# Designing a minibinder against LSm5

The target is the U6 snRNA-associated Sm-like protein LSm5, a subunit of the ring-shaped LSm complexes that bind RNA in eukaryotes.

Target sequence: MAANMTTNLSQLLPLELVDKCIGSRIPIVMKSDKEIKEIVGTLLGFDDFVNMVLEDVTEFEITPEGRRITKLDQILLNGNNITMLVPGGEGPEV

The site consists mainly of strand residues, including the target's Leu44 to Asp47, Asn51, Val53 and Lys71 to Leu77. It also takes in the loop residues Ile22, Asp33, Asp48 and Asn78, and the helical Asn81.

Starting binder sequence: PIIRKEQIKRLGDMLDRYEKADGNEKKKILEDMLRFIARYLGFRLEDVVEAKVKDRNLILRRRP

Here is the predicted structure of the unmutated complex.
Amino acid sequence: MAANMTTNLSQLLPLELVDKCIGSRIPIVMKSDKEIKEIVGTLLGFDDFVNMVLEDVTEFEITPEGRRITKLDQILLNGNNITMLVPGGEGPEV
Amino acid sequence: PIIRKEQIKRLGDMLDRYEKADGNEKKKILEDMLRFIARYLGFRLEDVVEAKVKDRNLILRRRP
């Protein structure tokens, strides 16, 4: 299990809650060197390392030049690329 | 609609091999990943119009 990801660990989704999200759209926040990405898609499955398969995906990327929106169909997210987490706790509706 | 965690882990292992491989091997591994996920998601490889690996994420699009 990953140790601590960031200051948002108090909002880390319980795996039981993630399991209930199968079939639902969820936002995932990822951070790279210069960019923050938000990926929203319908969760089809996940594993204990929080690798996820999503469909009907929209990617929102914030770059120095502006905001980029990319429509995708299906992706596999590797948990190592999710610097953060997640969940709906910080972004969207709550 | 559900893909099992064991299968997702196998895809992750293939992504890891993809990152370490050279050009020709990358193409083979990508094809293997697409065949693998197509079986579980019930689509045909010929319907895939774009497939790539970006930052260890497999990203694909299908024609309608």

This 64-residue binder meets the site with its N-terminal loop, two helices, and its second strand with the preceding loop. Each mutant is made from, and compared with, the best design so far, called the incumbent. All structures and binding effects described here are computed, not measured.

## 1. Positions 5 and 62

How would mutating the binder's lysine 5 to leucine and arginine 62 to threonine change its engagement with the target?

Result: Predicted engagement weakens. In the incumbent, Lys5 rests against target Asp47 and forms a salt bridge with Asp48, while Arg62 forms one with target Asp73. The mutant cannot be placed reliably on the target. Losing positive charges beside acidic residues is a plausible cause, though neither mutation is tested alone.

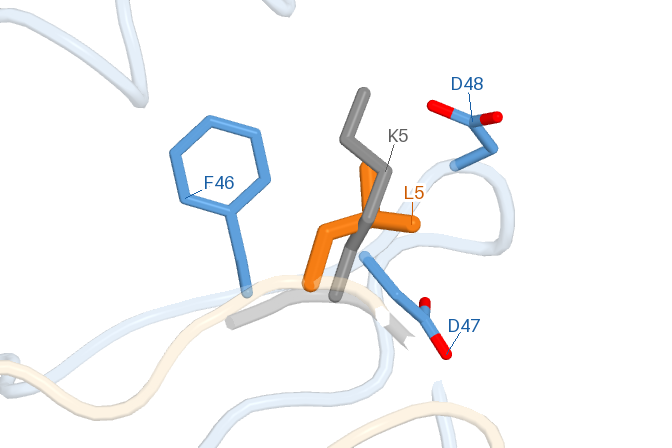
Lysine 5 to leucine near target Phe46, Asp47 and Asp48, with the old side chain gray, the new one orange and target residues blue. Here and below, any dashes link polar atoms that lie close in one sampled model; a bond that most other predictions lack is treated as absent in the text.

## 2. Position 57

If the asparagine 57 to tyrosine mutant were built, would it beat the incumbent at binding?

Result: Probably not; it is predicted to fall short. Binder Asn57 lies against target Leu77 and hydrogen-bonds to the backbone of Asn78. The mutant has no dependable modelled position, but a bulky ring probably cannot reproduce the short amide's bond.

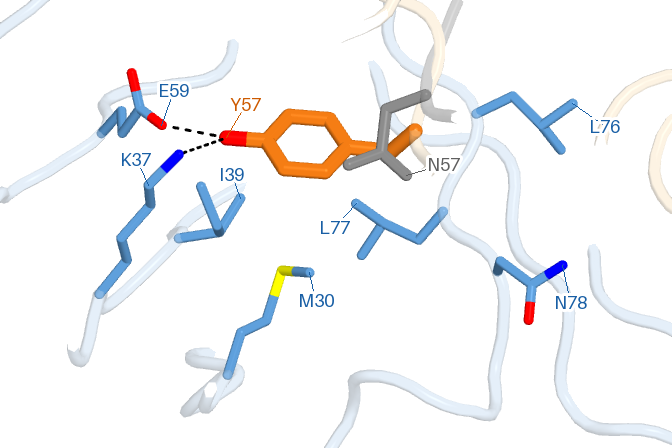
Asparagine 57 to tyrosine, with target residues including Leu77 and Asn78.

## 3. Positions 1 and 58

What verdict would you give proline 1 to methionine plus leucine 58 to tryptophan?

Result: Unfavourable; predicted binding goes down. Binder Pro1 only grazes target Leu44, while binder Leu58 pairs its backbone with target Leu76. A large indole might disturb that pairing, but the mutant's placement is uncertain and either mutation could be responsible.

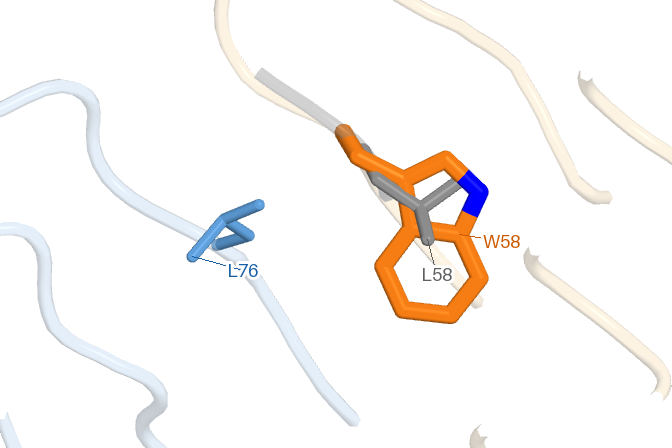
Leucine 58 to tryptophan beside target Leu76.

## 4. Position 11

How does the leucine 11 to valine mutant compare with the incumbent in affinity?

Result: Its predicted affinity falls short. Binder Leu11 makes only marginal contact with target Leu76, and the mutant yields no trustworthy complex, so contacts explain little. Valine's lower helix propensity may unsettle the first helix.

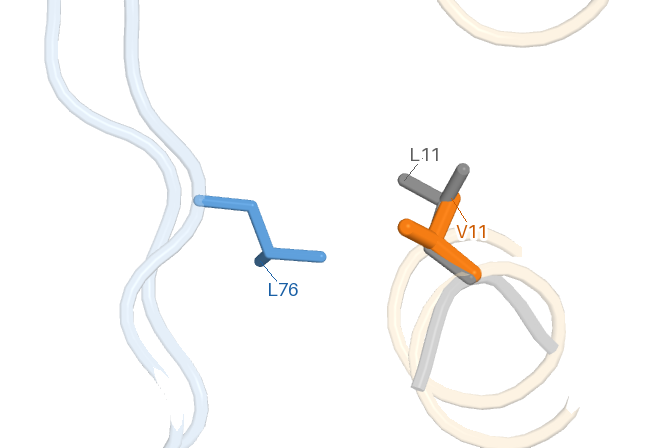
Leucine 11 to valine near target Leu76.

## 5. Position 15

How would leucine 15 to lysine change engagement with the target?

Result: It is expected to weaken engagement. Leu15, on the binder's first helix, sits against target Leu76. No clear binding arrangement emerges for lysine, whose charge probably suits this hydrophobic neighbour poorly.

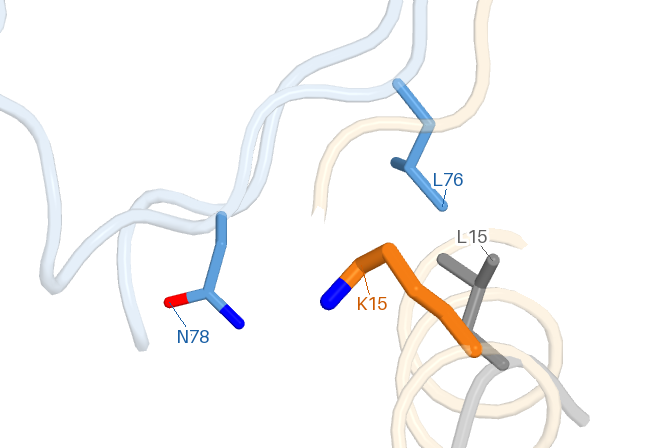
Leucine 15 to lysine near target Leu76 and Asn78.

## 6. Positions 8 and 62

Would a mutant carrying isoleucine 8 to leucine and arginine 62 to serine bind better than the incumbent?

Result: Probably not; it falls short in the prediction. Binder Ile8 nestles among target Gly45, Phe46, Asp47, Asn51 and Val53. Leucine's different branching may fit less well, and serine cannot keep the salt bridge to target Asp73. The new contacts are unresolved, and the two effects cannot be separated.

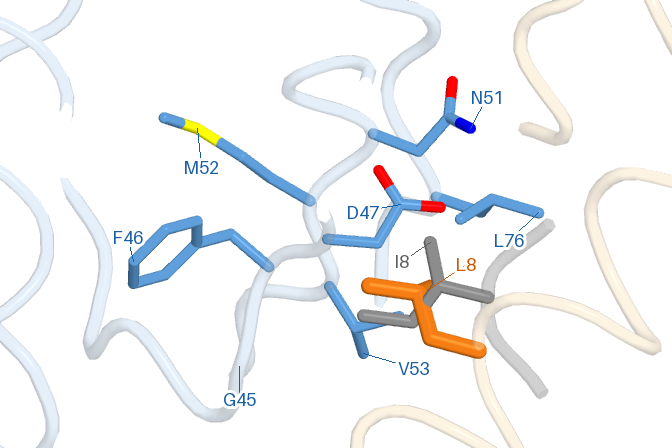
Isoleucine 8 to leucine among target residues including Phe46, Asn51 and Val53.

## 7. Positions 12 and 41

What is your verdict on glycine 12 to glutamate with leucine 41 to tyrosine?

Result: Unfavourable; computed binding goes down. Binder Gly12 just brushes target Leu76, and binder Leu41 leans on target Leu44 and Gln74. The mutant finds no convincing placement. A charge beside Leu76, an oversized ring beside Leu44, or both could be the cause.

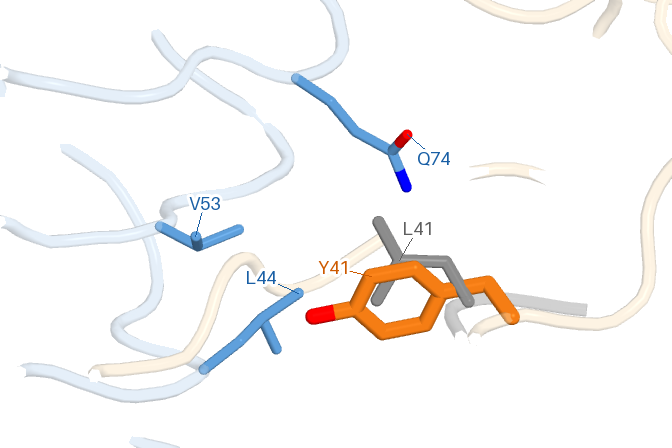
Leucine 41 to tyrosine, with the mutant laid onto the earlier design's pose, near target Leu44, Val53 and Gln74.

## 8. Positions 58 and 62

How does leucine 58 to alanine with arginine 62 to valine compare with the incumbent?

Result: It trails in predicted affinity. Binder Leu58 and Arg62 use their backbones to hydrogen-bond to target Leu76 and Asp73, respectively. Alanine and valine could do likewise in principle, yet the modelled complex is unreliable. Lost hydrophobic bulk or the lost salt bridge may account for this.

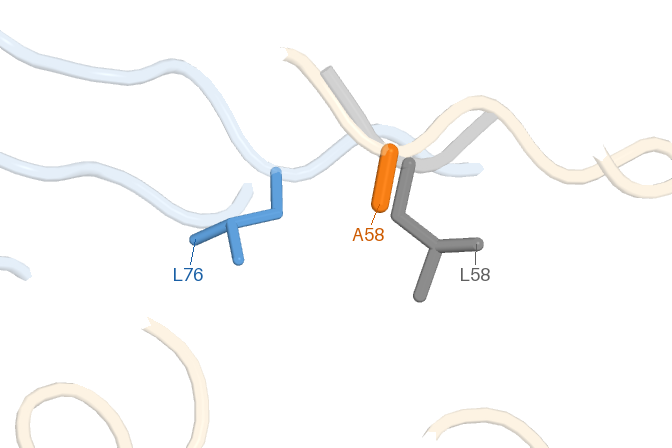
Leucine 58 to alanine beside target Leu76.

## 9. Positions 56 and 58

How would arginine 56 to methionine and leucine 58 to isoleucine change engagement?

Result: Together they weaken modelled engagement. Binder Arg56 lies against target Asn78, close to where binder Leu58 pairs with target Leu76. The mutant's contacts cannot be assigned, but methionine may suit the polar neighbour less, or isoleucine may alter packing around the strand.

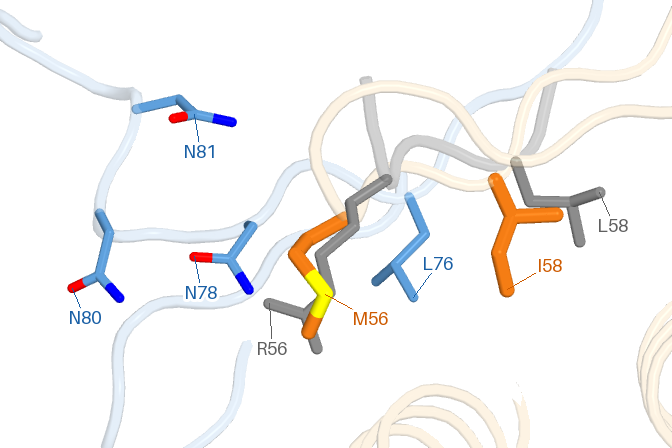
Leucine 58 to isoleucine and arginine 56 to methionine near target Leu76, Asn78, Asn80 and Asn81.

## 10. Positions 3 and 60

If built, would the mutant with isoleucine 3 to valine and leucine 60 to isoleucine beat the incumbent?

Result: Most likely, yes, by a large predicted margin. It replaces the starting design as incumbent. Binder Val3 keeps the backbone bond and packing with target Leu44, though contact with Val53 drops out in this model. Binder Ile60 keeps the backbone bonds to target Asp73 and Gln74, and binder Asn57 gains contact with target Ile75.

These small shifts hardly explain so large a gain. Isoleucine branches at its beta carbon, which favours strands and may steady the pairing, but neither mutation can take sole credit.

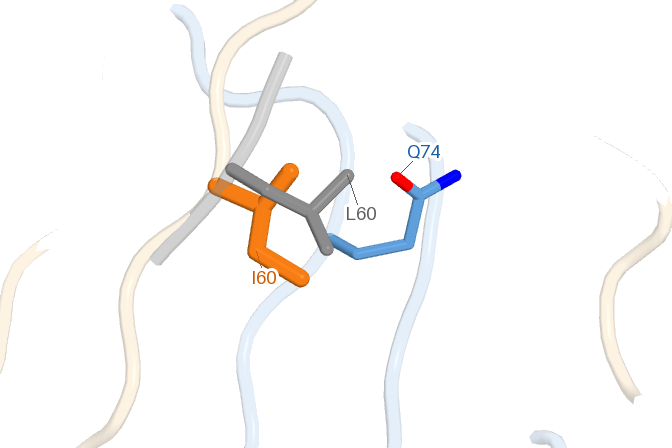
Leucine 60 to isoleucine beside target Gln74.

## 11. Positions 57 and 59

What verdict would you give asparagine 57 to aspartate with isoleucine 59 to threonine?

Result: Favourable; predicted binding goes up, and both mutations carry forward. Binder Asp57 retains contact with target Leu77 and hydrogen bonds to Asn81 and the Asn78 backbone, but leaves Ile75. Binder Thr59 still touches target Leu72 and Ile75. Elsewhere, binder Ile2 gains packing with target Leu44, while binder Leu58 loses its packing with target Leu76.

Aspartate may be the stronger hydrogen-bond acceptor, and threonine preserves beta branching, but their separate contributions are unknown.

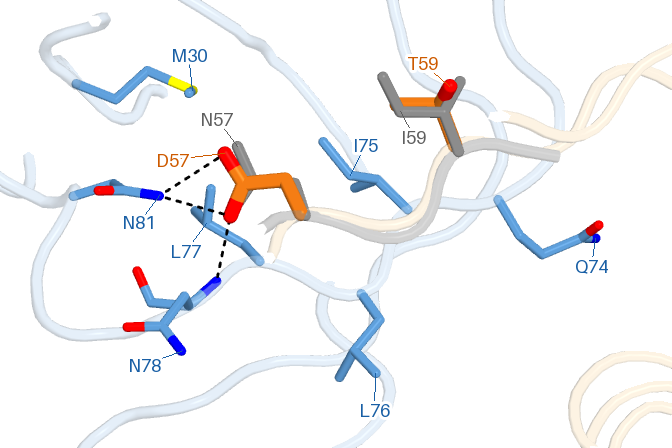
Asparagine 57 to aspartate and isoleucine 59 to threonine, with target residues including Ile75, Leu77, Asn78 and Asn81.

## 12. Positions 58 and 61

How does leucine 58 to methionine with arginine 61 to histidine compare with the incumbent in affinity?

Result: It is predicted to fall far short. Binder Met58 keeps the backbone bond to target Leu76, and His61 hydrogen-bonds to target Asp73, which arginine scarcely reaches. Binder Ile2 trades its backbone bond and packing with target Leu44 for contact with Ile22. The local contacts do not explain the loss.

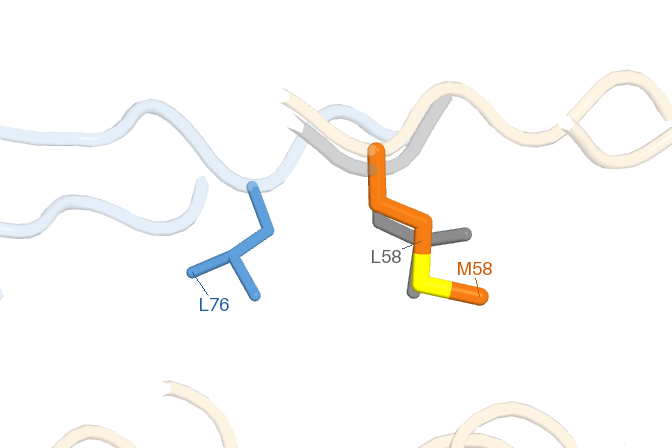
Leucine 58 to methionine beside target Leu76.

## 13. Positions 57 and 62

How would aspartate 57 to arginine and arginine 62 to tyrosine change engagement?

Result: They greatly weaken predicted engagement. Binder Arg57 gains a salt bridge with target Glu59, but approaches the positive Lys37 and gives up the hydrogen bonds to Asn78 and Asn81. Binder Tyr62 touches target Gln74 without arginine's hydrogen bond. Binder Phe43 also loses Gln74, and binder Ile2 its bond to target Leu44.

Together with mutant 2, this suggests that position 57 needs a short polar side chain, although Tyr62 may share the blame.

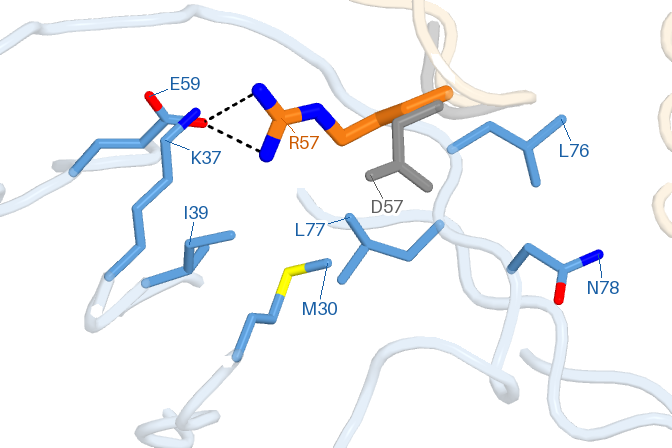
Aspartate 57 to arginine, with target residues including Lys37, Glu59 and Leu77.

## 14. Position 43

Would the phenylalanine 43 to glycine mutant beat the incumbent at binding?

Result: Probably not; it is expected to fall far short. Phe43, in a binder loop, rests on target Gln74, whereas glycine makes no lasting contact. Binder Leu41 gains target Val53, but binder Ile2 and Val3 lose target Leu44 and Val53, respectively. Replacing a ring with flexible glycine may both remove packing and loosen the binder.

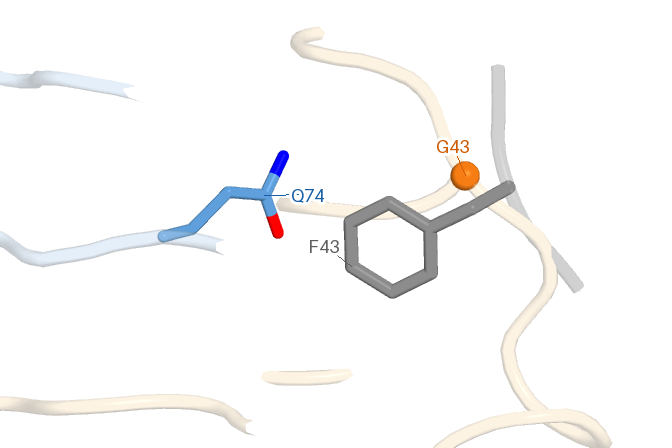
Phenylalanine 43 to glycine near target Gln74.

## 15. Position 3

What is your verdict on valine 3 to phenylalanine?

Result: Neutral; predicted binding is about flat, and valine stays. In this comparison, both residues bond to the backbone of target Leu44 and touch Leu44 and Val53, suggesting room for different hydrophobic sizes. Binder Ile2 shifts from target Leu44 to Ile22, and binder Phe43 loses target Gln74. Since these changes bring no clear cost here, they probably do not explain the preceding setbacks on their own.

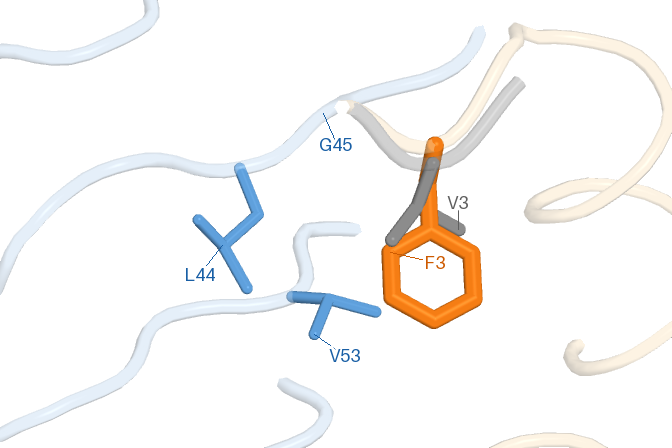
Valine 3 to phenylalanine near target Leu44, Gly45 and Val53.

## 16. Position 12

How does the glycine 12 to isoleucine mutant compare with the incumbent?

Result: It has higher predicted affinity and becomes the incumbent. Binder Gly12 has no consistent contact, whereas Ile12 reaches target Asn51 and Leu76. The added side chain probably fills a gap and covers hydrophobic surface, and replacing glycine may also firm up the helix.

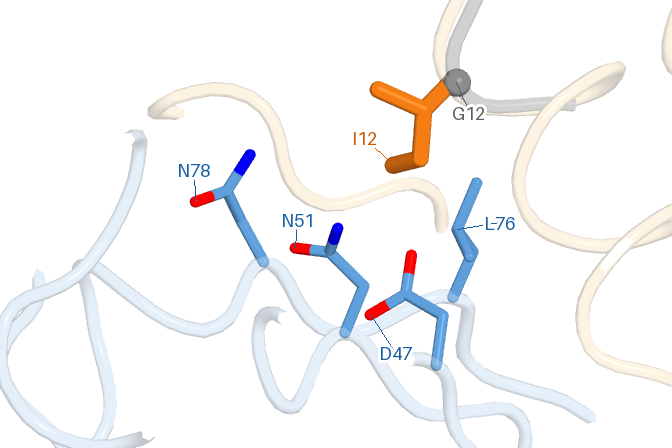
Glycine 12 to isoleucine near target Asp47, Asn51, Leu76 and Asn78.

## 17. Positions 12 and 55

How would isoleucine 12 to glycine and aspartate 55 to glycine change engagement?

Result: Modelled engagement weakens greatly. Binder position 12 loses its packing with target Asn51 and Leu76. Binder Asp55 hydrogen-bonds to the backbone of target Asp33 despite their like charges, and its own backbone bonds to target Asn81. Gly55 keeps neither bond, and binder Asp57 also loses Asn81. The drop exceeds the gain in mutant 16, suggesting that Asp55 matters too.

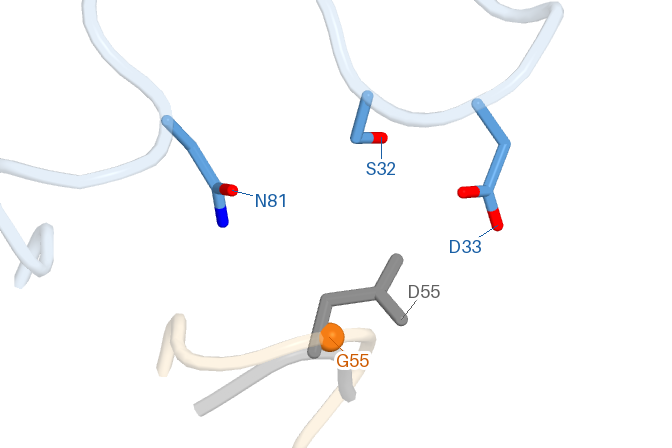
Aspartate 55 to glycine near target Ser32, Asp33 and Asn81.

## What the target wants

The best design is mutant 16, predicted to bind far better than the start, with a confidently modelled interface. It carries isoleucine 3 to valine, glycine 12 to isoleucine, asparagine 57 to aspartate, isoleucine 59 to threonine and leucine 60 to isoleucine.

Final binder sequence: PIVRKEQIKRLIDMLDRYEKADGNEKKKILEDMLRFIARYLGFRLEDVVEAKVKDRDLTIRRRP

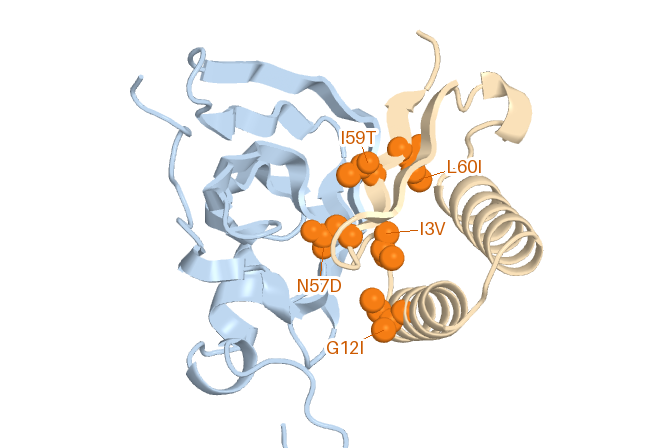
The whole final complex, with the target pale blue, the binder pale orange and side chains that differ from the start as orange spheres.

The predictions favour backbone pairing in two places: binder Ile2 and Val3 with target Leu44, and binder Leu58 and Ile60 with target Asp73, Gln74 and Leu76. They also favour hydrophobic side chains at binder positions 3, 8, 12, 41 and 43, covering the surface around target Leu44, Asn51, Val53, Gln74 and Leu76. Position 3 accepts valine or phenylalanine, while single mutations support Leu11, Ile12, Leu15 and Phe43.

Near target Asp33, Asn78 and Asn81, the predictions favour short hydrogen-bonding residues, the binder's Asp55 and Asp57, with Thr59 further along the strand. The binder's positive Lys5 and Arg62 remain beside target Asp48 and Asp73. The evidence for those two, and for keeping leucine at position 58, comes only from paired mutations.

In the binder, the predictions argue against bulky residues at position 57, valine at 11, lysine at 15, and glycine at 12, 43 and probably 55.